Nanobody variants against Hfq

The target is the RNA-binding protein Hfq from Blochmanniella pennsylvanica.

Target sequence: MHKVQSLQDPFLNVLRRERVPVFIYLINGIKLQGEIESFDKFVILLRNTVNQMIYKHAISTIVPSRVVSYYVGRAGNHTTF

Starting nanobody, numbered sequentially along the chain: QVQLQESGGGLVQAGGSLRLSCAASGSSGMIVMMGWYRQAPGKEREFVAAIFYNGRKLYRDSVKGRFTISRDNAKNTVYLQMNSLKPEDTAVYYCAADVLRGDKDDTYWGQGTQVTVSS

Computed backbone of the complex, before any changes:
């Protein structure tokens, strides 16, 4: 079992696992929508009509379509978005 | 339905300043982003600046350091302070708001306000 690693974001993992529709705002102002299919340290694969690979450094903000809860840090902190 | 009303456009000499305002009314969902786009004649509409529900701000590279976006949450109003204006900033500036309702994120647009920068 991995300890918290930079390659896995608890927020992204919840969105992927629960198939939460998301809106992704890029740093150039473009908005994309879909569901997170997979991700690694550098990219997110966004499932939509064209299935887009998005470099994380091009992302400004990810807005989930509904409230999600996820585990953050070793203290067992719970964050609701 | 959300209605957006821009104000503050006008004519200014190069090097000058203007402050744009955009007030949102009639909201029936959560405004997750408010921002500004601009369109010069014969060009595509381009992103300028945005402020998100969590306070994050985003700027087009060409306006960083000259433009500042801010928000008055009590009035659902965003402001764009434009300093050190250049002739290439001349455009119609449109306010935009992305409103999340259920699982839909719809974009609403204002009617635009003209900004003209003369040399």
């Amino acid at each position: 079992m991995h300890k918290v690693q930079s390659l896995q974001d608890p927020f992204l993992n919840v969105l992927r696992r629960e198939r939460v529709p998301v809106f992704i705002y890029l740093i150039n102002g473009i908005k994309l929508q879909g569901e997170i299919e997979s991700f690694d340290k550098f990219v997110i694969l966004l499932r939509n009509t064209v299935n887009q690979m998005i470099y994380k450094h091009a992302i400004s903000t990810i807005v989930p379509s509904r409230v999600v809860s996820y585990y953050v840090g070793r203290a067992g902190n719970h964050t609701t978005f | 339905q959300v209605q957006l009303q821009e104000s503050g456009g006008g004519l200014v000499q190069a090097g000058g300043s203007l402050r744009l305002s955009c007030a949102a009314s009639g909201s029936s969902g959560m405004i997750v982003m408010m921002g500004w786009y601009r369109q010069a004649p014969g060009k595509e509409r381009e992103f300028v600046a945005a402020i998100f529900y969590n306070g994050r701000k985003l700027y087009r590279d060409s306006v960083k350091g000259r433009f500042t976006i801010s928000r008055d949450n009590a009035k659902n109003t965003v402001y764009l302070q434009m300093n050190s204006l250049k002739p290439e900033d001349t455009a119609v500036y449109y306010c935009a708001a992305d409103v999340l309702r259920g699982d839909k994120d719809d974009t609403y647009w204002g009617q635009g306000t003209q900004v003209t920068v003369s040399s």

Binding was never measured; every structure and outcome here is a computed prediction.

Q: What do the binder mutations D98L and L100T do to affinity for Hfq?

A: They lower predicted affinity, so the starting design remains the parent, the best design so far. The binder's Asp98, in CDR3, hydrogen-bonds to target Tyr25 and forms a salt bridge with target Lys31, neither of which a leucine side chain can do. Binder Leu100 rests against target Ser65. The variant cannot be placed reliably on Hfq, so its own contacts are unknown.

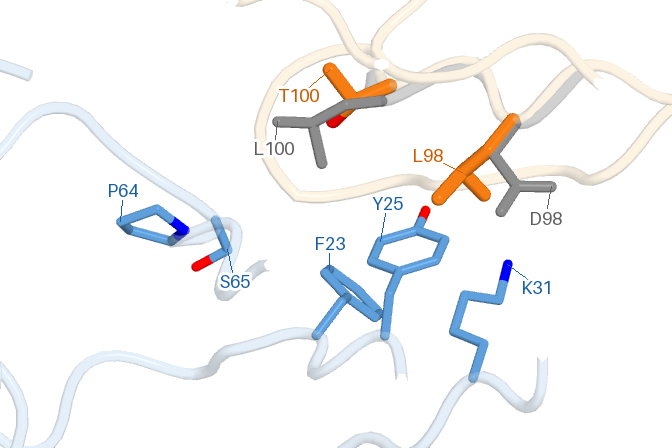
D98L and L100T overlaid on the parent's pose near target Tyr25, Lys31 and Ser65, with old side chains gray, new ones orange and target residues blue. These views use one predicted model apiece and draw its polar contacts as dashes; only those that persist from model to model count as bonds in the text.

Q: Hypothetically, would D105E with T107Y make binding worse or better?

A: Worse, as modelled. In CDR3, Asp105 lies against Hfq's Phe23, hydrogen-bonds to its Tyr25 and pairs with its Lys31, which binder Thr107 only grazes. Glutamate keeps the charge, so its extra length or the tyrosine's bulk may be the problem, but the variant's placement is uncertain.

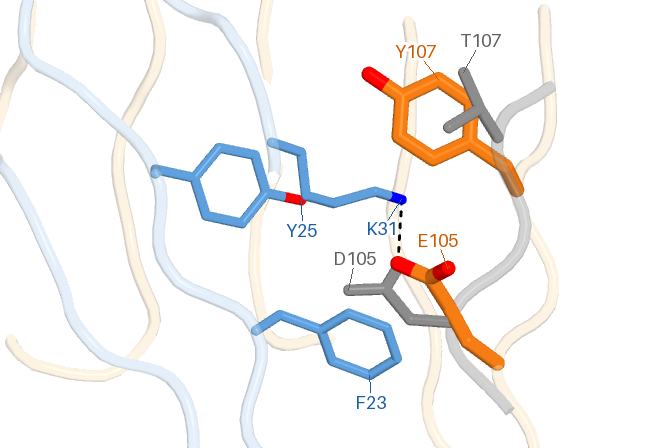
D105E and T107Y beside target Phe23, Tyr25 and Lys31.

Q: Is the variant with Y53H and L100Y worth synthesizing for tighter binding?

A: No, it is predicted to bind worse. Tyr53 in CDR2 leans on target Val63 and Phe81. Histidine may cover that nonpolar patch less well, or tyrosine may fit poorly where binder Leu100 meets target Ser65. No dependable complex emerges to settle this.

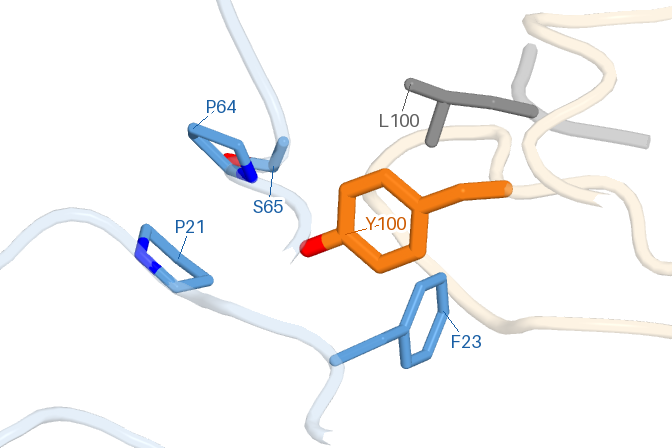
L100Y near target Phe23, Pro64 and Ser65.

Q: If we introduce R56N, should we expect the binder to improve?

A: Yes, improvement is expected, and this variant becomes the parent. Arg56 in CDR2 hydrogen-bonds to target Ser60, including its backbone, whereas asparagine bonds to target Thr61. A short, neutral amide may suit these small polar strand residues better than a long, charged side chain.

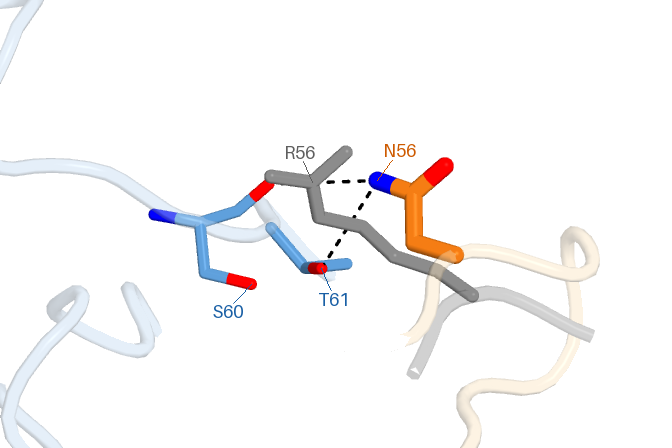
R56N beside target Ser60 and Thr61.

Q: What do S28I and F52H do to affinity?

A: They lower it sharply in the prediction, leaving no reliable binding geometry. Ser28 in CDR1 has no lasting contact with Hfq, while Phe52 in CDR2 presses against target Tyr25 and Thr61. A more polar ring there is the likelier cause, though the pairing prevents a firm conclusion.

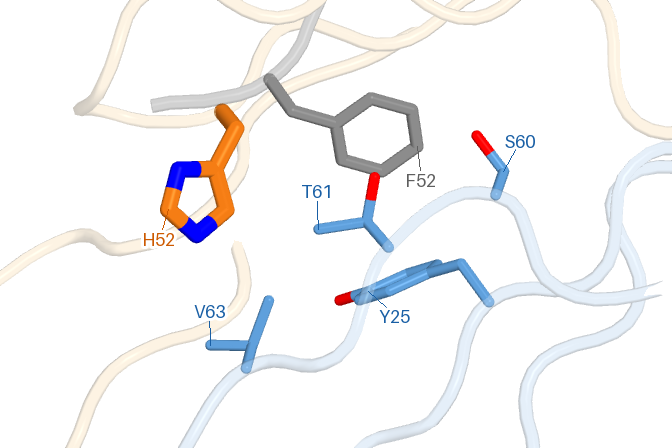
F52H near target Tyr25, Thr61 and Val63.

Q: Would D98V with L100G make binding worse or better?

A: Far worse, by prediction, and the variant's position is unresolved. Valine cannot supply Asp98's polar bonds to target Tyr25 and Lys31. Glycine removes the leucine side chain that, in this parent, covers target Phe23 and Ser65. Either loss could matter.

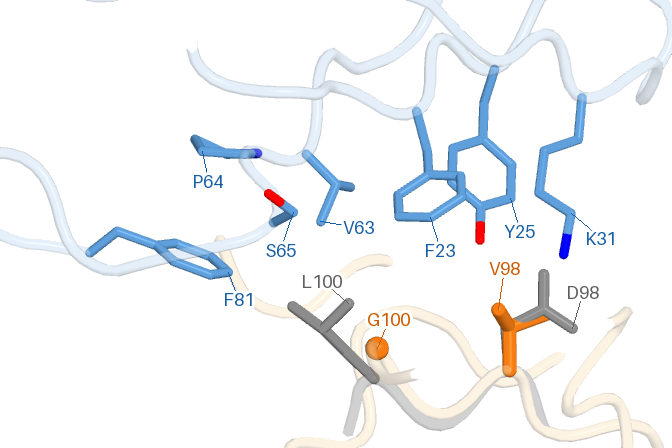
D98V and L100G overlaid on the parent's pose near target Phe23, Tyr25, Lys31 and Ser65.

Q: Is Y53V worth making if the goal is tighter binding?

A: No, predicted binding is much weaker, with no trustworthy placement. Valine is nonpolar but short, and probably cannot span target Val63 and Phe81 as the tyrosine ring does in this parent.

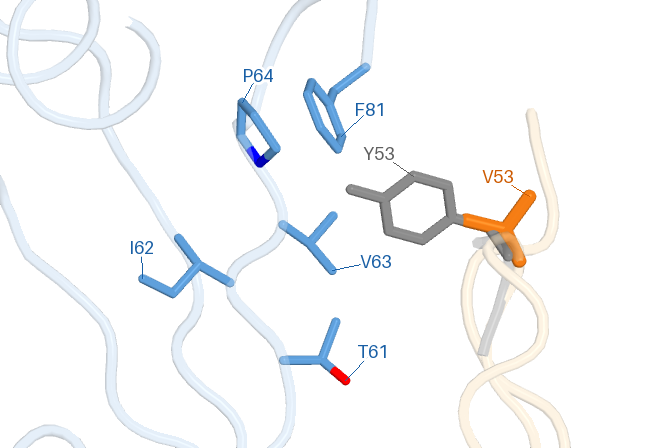
Y53V near target Val63, Pro64 and Phe81.

Q: If we introduce N54S, should the binder improve?

A: No, expect a decline. Asn54 in CDR2 only brushes target Thr61, and the serine variant cannot be positioned with confidence. These contacts do not explain the loss.

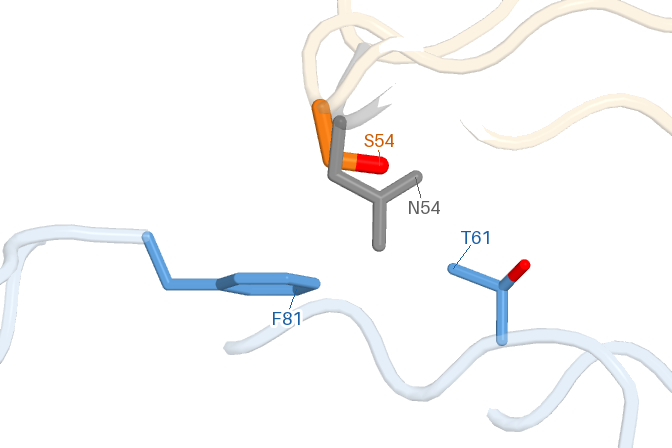
N54S near target Thr61 and Phe81.

Q: What does L100M do to affinity?

A: It lowers computed affinity. Methionine keeps leucine's contacts with target Phe23 and Ser65 and also reaches target Val63 and Pro64. However, binder Asp98 stops resting against target Tyr25, and binder Asp105 loses hydrogen bonds to target Tyr25 and Lys31. The extra reach seems to come at the expense of the rest of CDR3.

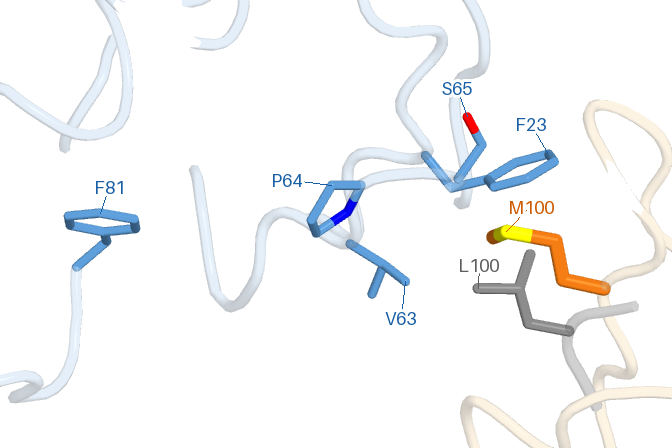
L100M among target Phe23, Val63, Pro64 and Ser65.

Q: Hypothetically, would L58F with D98N make binding worse or better?

A: Much worse, as modelled, with no dependable geometry. Leu58 in CDR2 fits against target Ile27 and Ser60, where a ring might be too bulky. Asparagine resembles binder Asp98 in shape but lacks the charge for a salt bridge to target Lys31. The two effects cannot be separated.

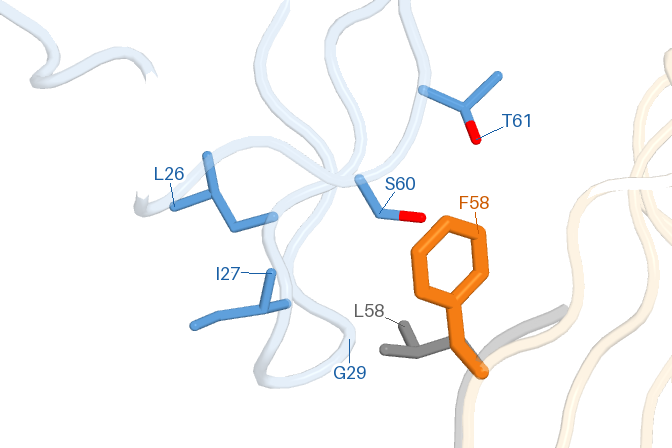
L58F overlaid on the parent's pose near target Ile27 and Ser60.

Q: Is the variant with F52L and D103G worth synthesizing?

A: Yes, it is predicted to bind far better, and both mutations pass into the parent. Leu52 keeps phenylalanine's contacts with target Tyr25 and Thr61, while CDR3 position 103 skims target Phe23 and Ser65 both before and after. Nearby, binder Asn54 gains a hydrogen bond to target Thr61, and binder Asn56 to target Ser60. Binder Val32 shifts from target Val63 to Tyr25, and binder Tyr53 and Leu100 release target Val63 and Ser65, respectively. The smaller leucine may let CDR2 settle against the strand, though glycine could also help by freeing CDR3.

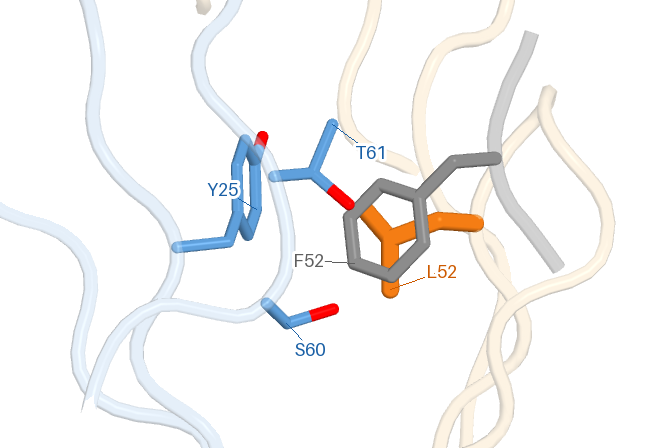
F52L beside target Tyr25, Ser60 and Thr61.

Q: If we introduce L52D, should we expect an improvement?

A: No, expect a steep decline. The variant has no reliable placement. Aspartate is close to leucine in size, but burying a charge against target Tyr25 and Thr61 is probably costly.

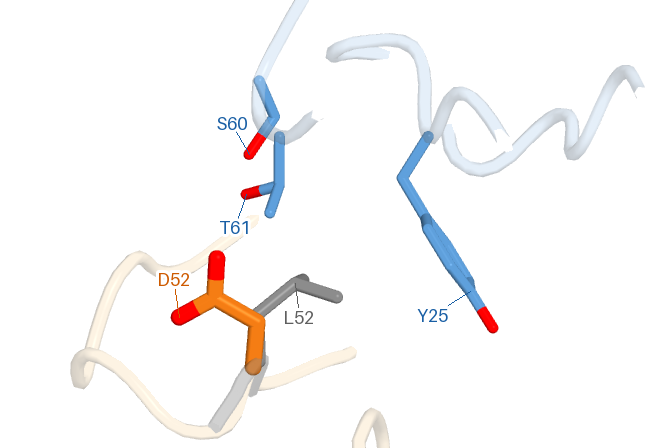
L52D overlaid on the parent's pose near target Tyr25 and Thr61.

Q: What do Y59R and D98L do to affinity?

A: They greatly lower predicted affinity and leave the complex ill defined. Tyr59 in CDR2 has only a glancing contact with target Ile27. Losing Asp98's bonds to target Tyr25 and Lys31 is the more plausible cause, although the arginine may contribute.

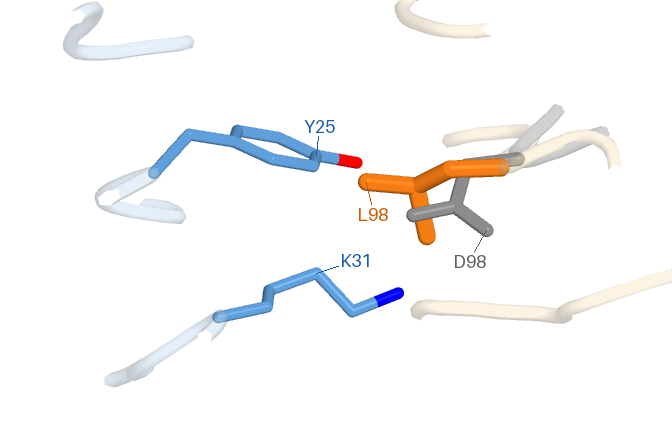
D98L overlaid on the parent's pose near target Tyr25 and Lys31.

Q: Would K104I make binding worse or better?

A: Worse, in the prediction. Lys104 in CDR3 just grazes target Phe23, and isoleucine makes no lasting contact. Its neighbours also loosen: Asp98 no longer lies against target Tyr25, Leu100 leaves target Phe23, and Asp105 loses its backbone hydrogen bond to target Lys31. The lysine may therefore help maintain the loop's shape.

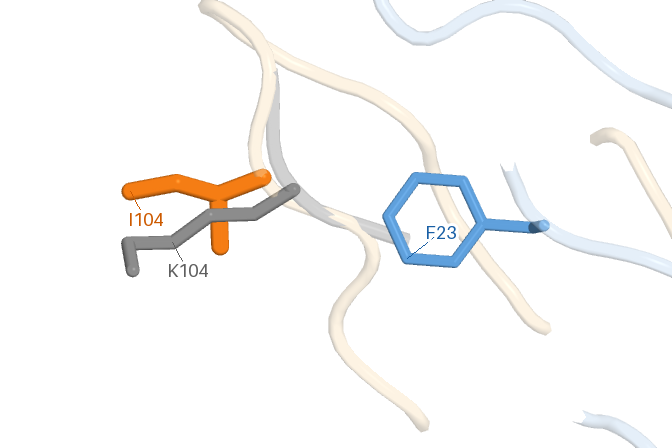
K104I near target Phe23.

Q: Is the variant with K57I and D105L worth making for tighter binding?

A: Yes, likely so: modelled binding improves, and it becomes the parent. Leu105 gives up aspartate's polar bonds to target Tyr25 and Lys31 but stays against target Phe23, and binder Leu100 regains target Ser65. Nonpolar contact with the ring may be worth more than bonds that require stripping water from a charge. Position 57 in CDR2 has no steady contact before or after, but could act indirectly.

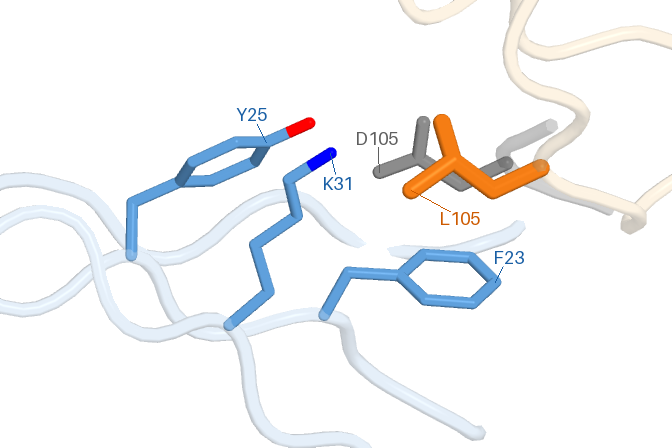
D105L beside target Phe23, Tyr25 and Lys31.

Q: If we introduce M33V and L105N, should the binder improve?

A: No, a decline is expected. Valine, like Met33 in CDR1, sits against target Tyr25. Binder Asn105 keeps the contact with target Phe23 and adds hydrogen bonds to target Tyr25 and Lys31. Those bonds may not repay the loss of leucine, or the shorter valine may cover the tyrosine less well.

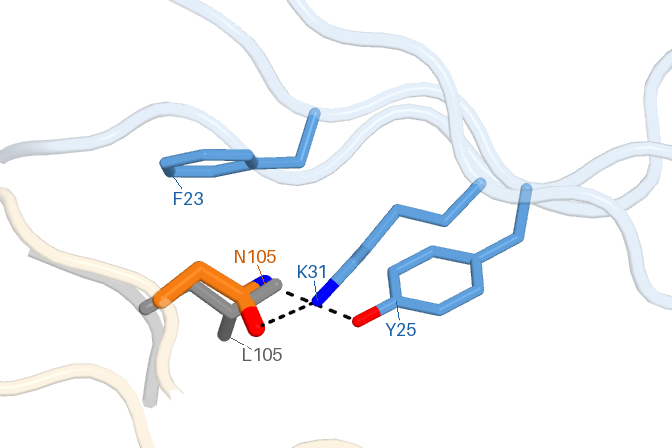
L105N beside target Phe23, Tyr25 and Lys31.

Q: What do L58I and T107Q do to affinity?

A: Nothing meaningful; predicted affinity holds steady and the parent is kept. Binder Ile58 retains target Ile27 and adds target Asn28 and Ser60, while binder position 107 still only brushes target Lys31. Binder Val32 moves from target Tyr25 back to Val63, which binder Tyr53 also regains. The hydrogen bonds from binder Asn54 to target Thr61 and binder Asn56 to target Ser60 disappear, so gains and losses may cancel.

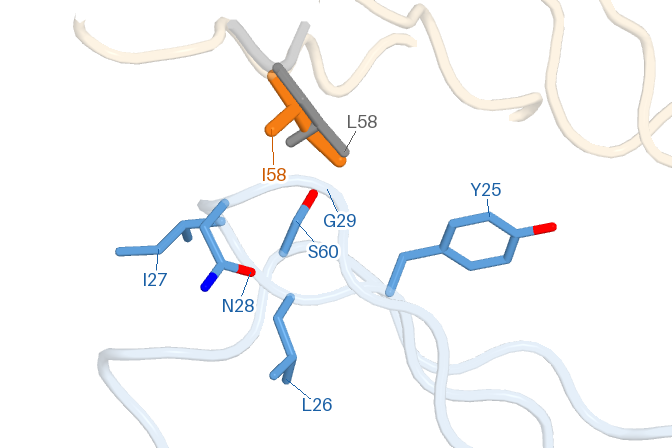
L58I near target Ile27, Asn28 and Ser60.

The best design overall carries F52L, R56N, K57I, D103G and D105L. It is predicted to bind far better than the starting nanobody, with a confidently modelled interface.

Its sequence: QVQLQESGGGLVQAGGSLRLSCAASGSSGMIVMMGWYRQAPGKEREFVAAILYNGNILYRDSVKGRFTISRDNAKNTVYLQMNSLKPEDTAVYYCAADVLRGGKLDTYWGQGTQVTVSS

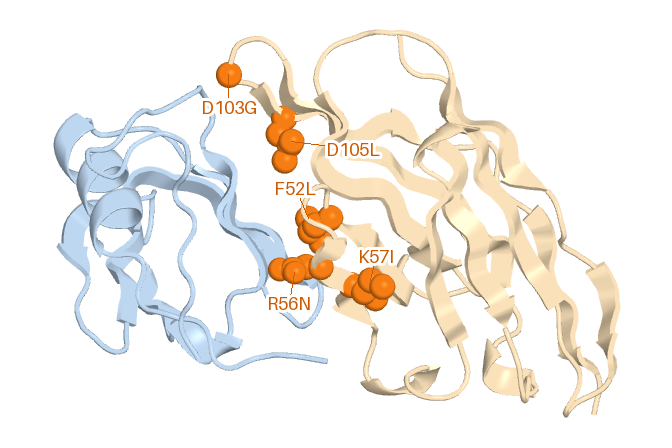
The final complex, with Hfq pale blue, the binder pale orange and side chains that differ from the start as orange spheres.

The predictions favor a binder that surrounds Hfq's Tyr25 with nonpolar side chains, here Val32, Met33 and Leu52, and covers Hfq's Phe23 with leucines at 100 and 105. They favor keeping binder Asp98 to engage target Tyr25 and Lys31: every variant replacing it fares worse, though each also carries another mutation. Along target Ser60 and Thr61, asparagines at binder positions 54 and 56 supply the hydrogen bonds. Leucine or isoleucine at binder position 58 suits target Ile27, and framework Phe47 rests against target Asn28 and Gly29.

In the binder, the predictions disfavor aspartate and probably histidine at 52, valine at 53, serine at 54, methionine at 100 and isoleucine at 104. They also caution against adding contacts at one position when doing so loosens the neighbours' hold on Hfq.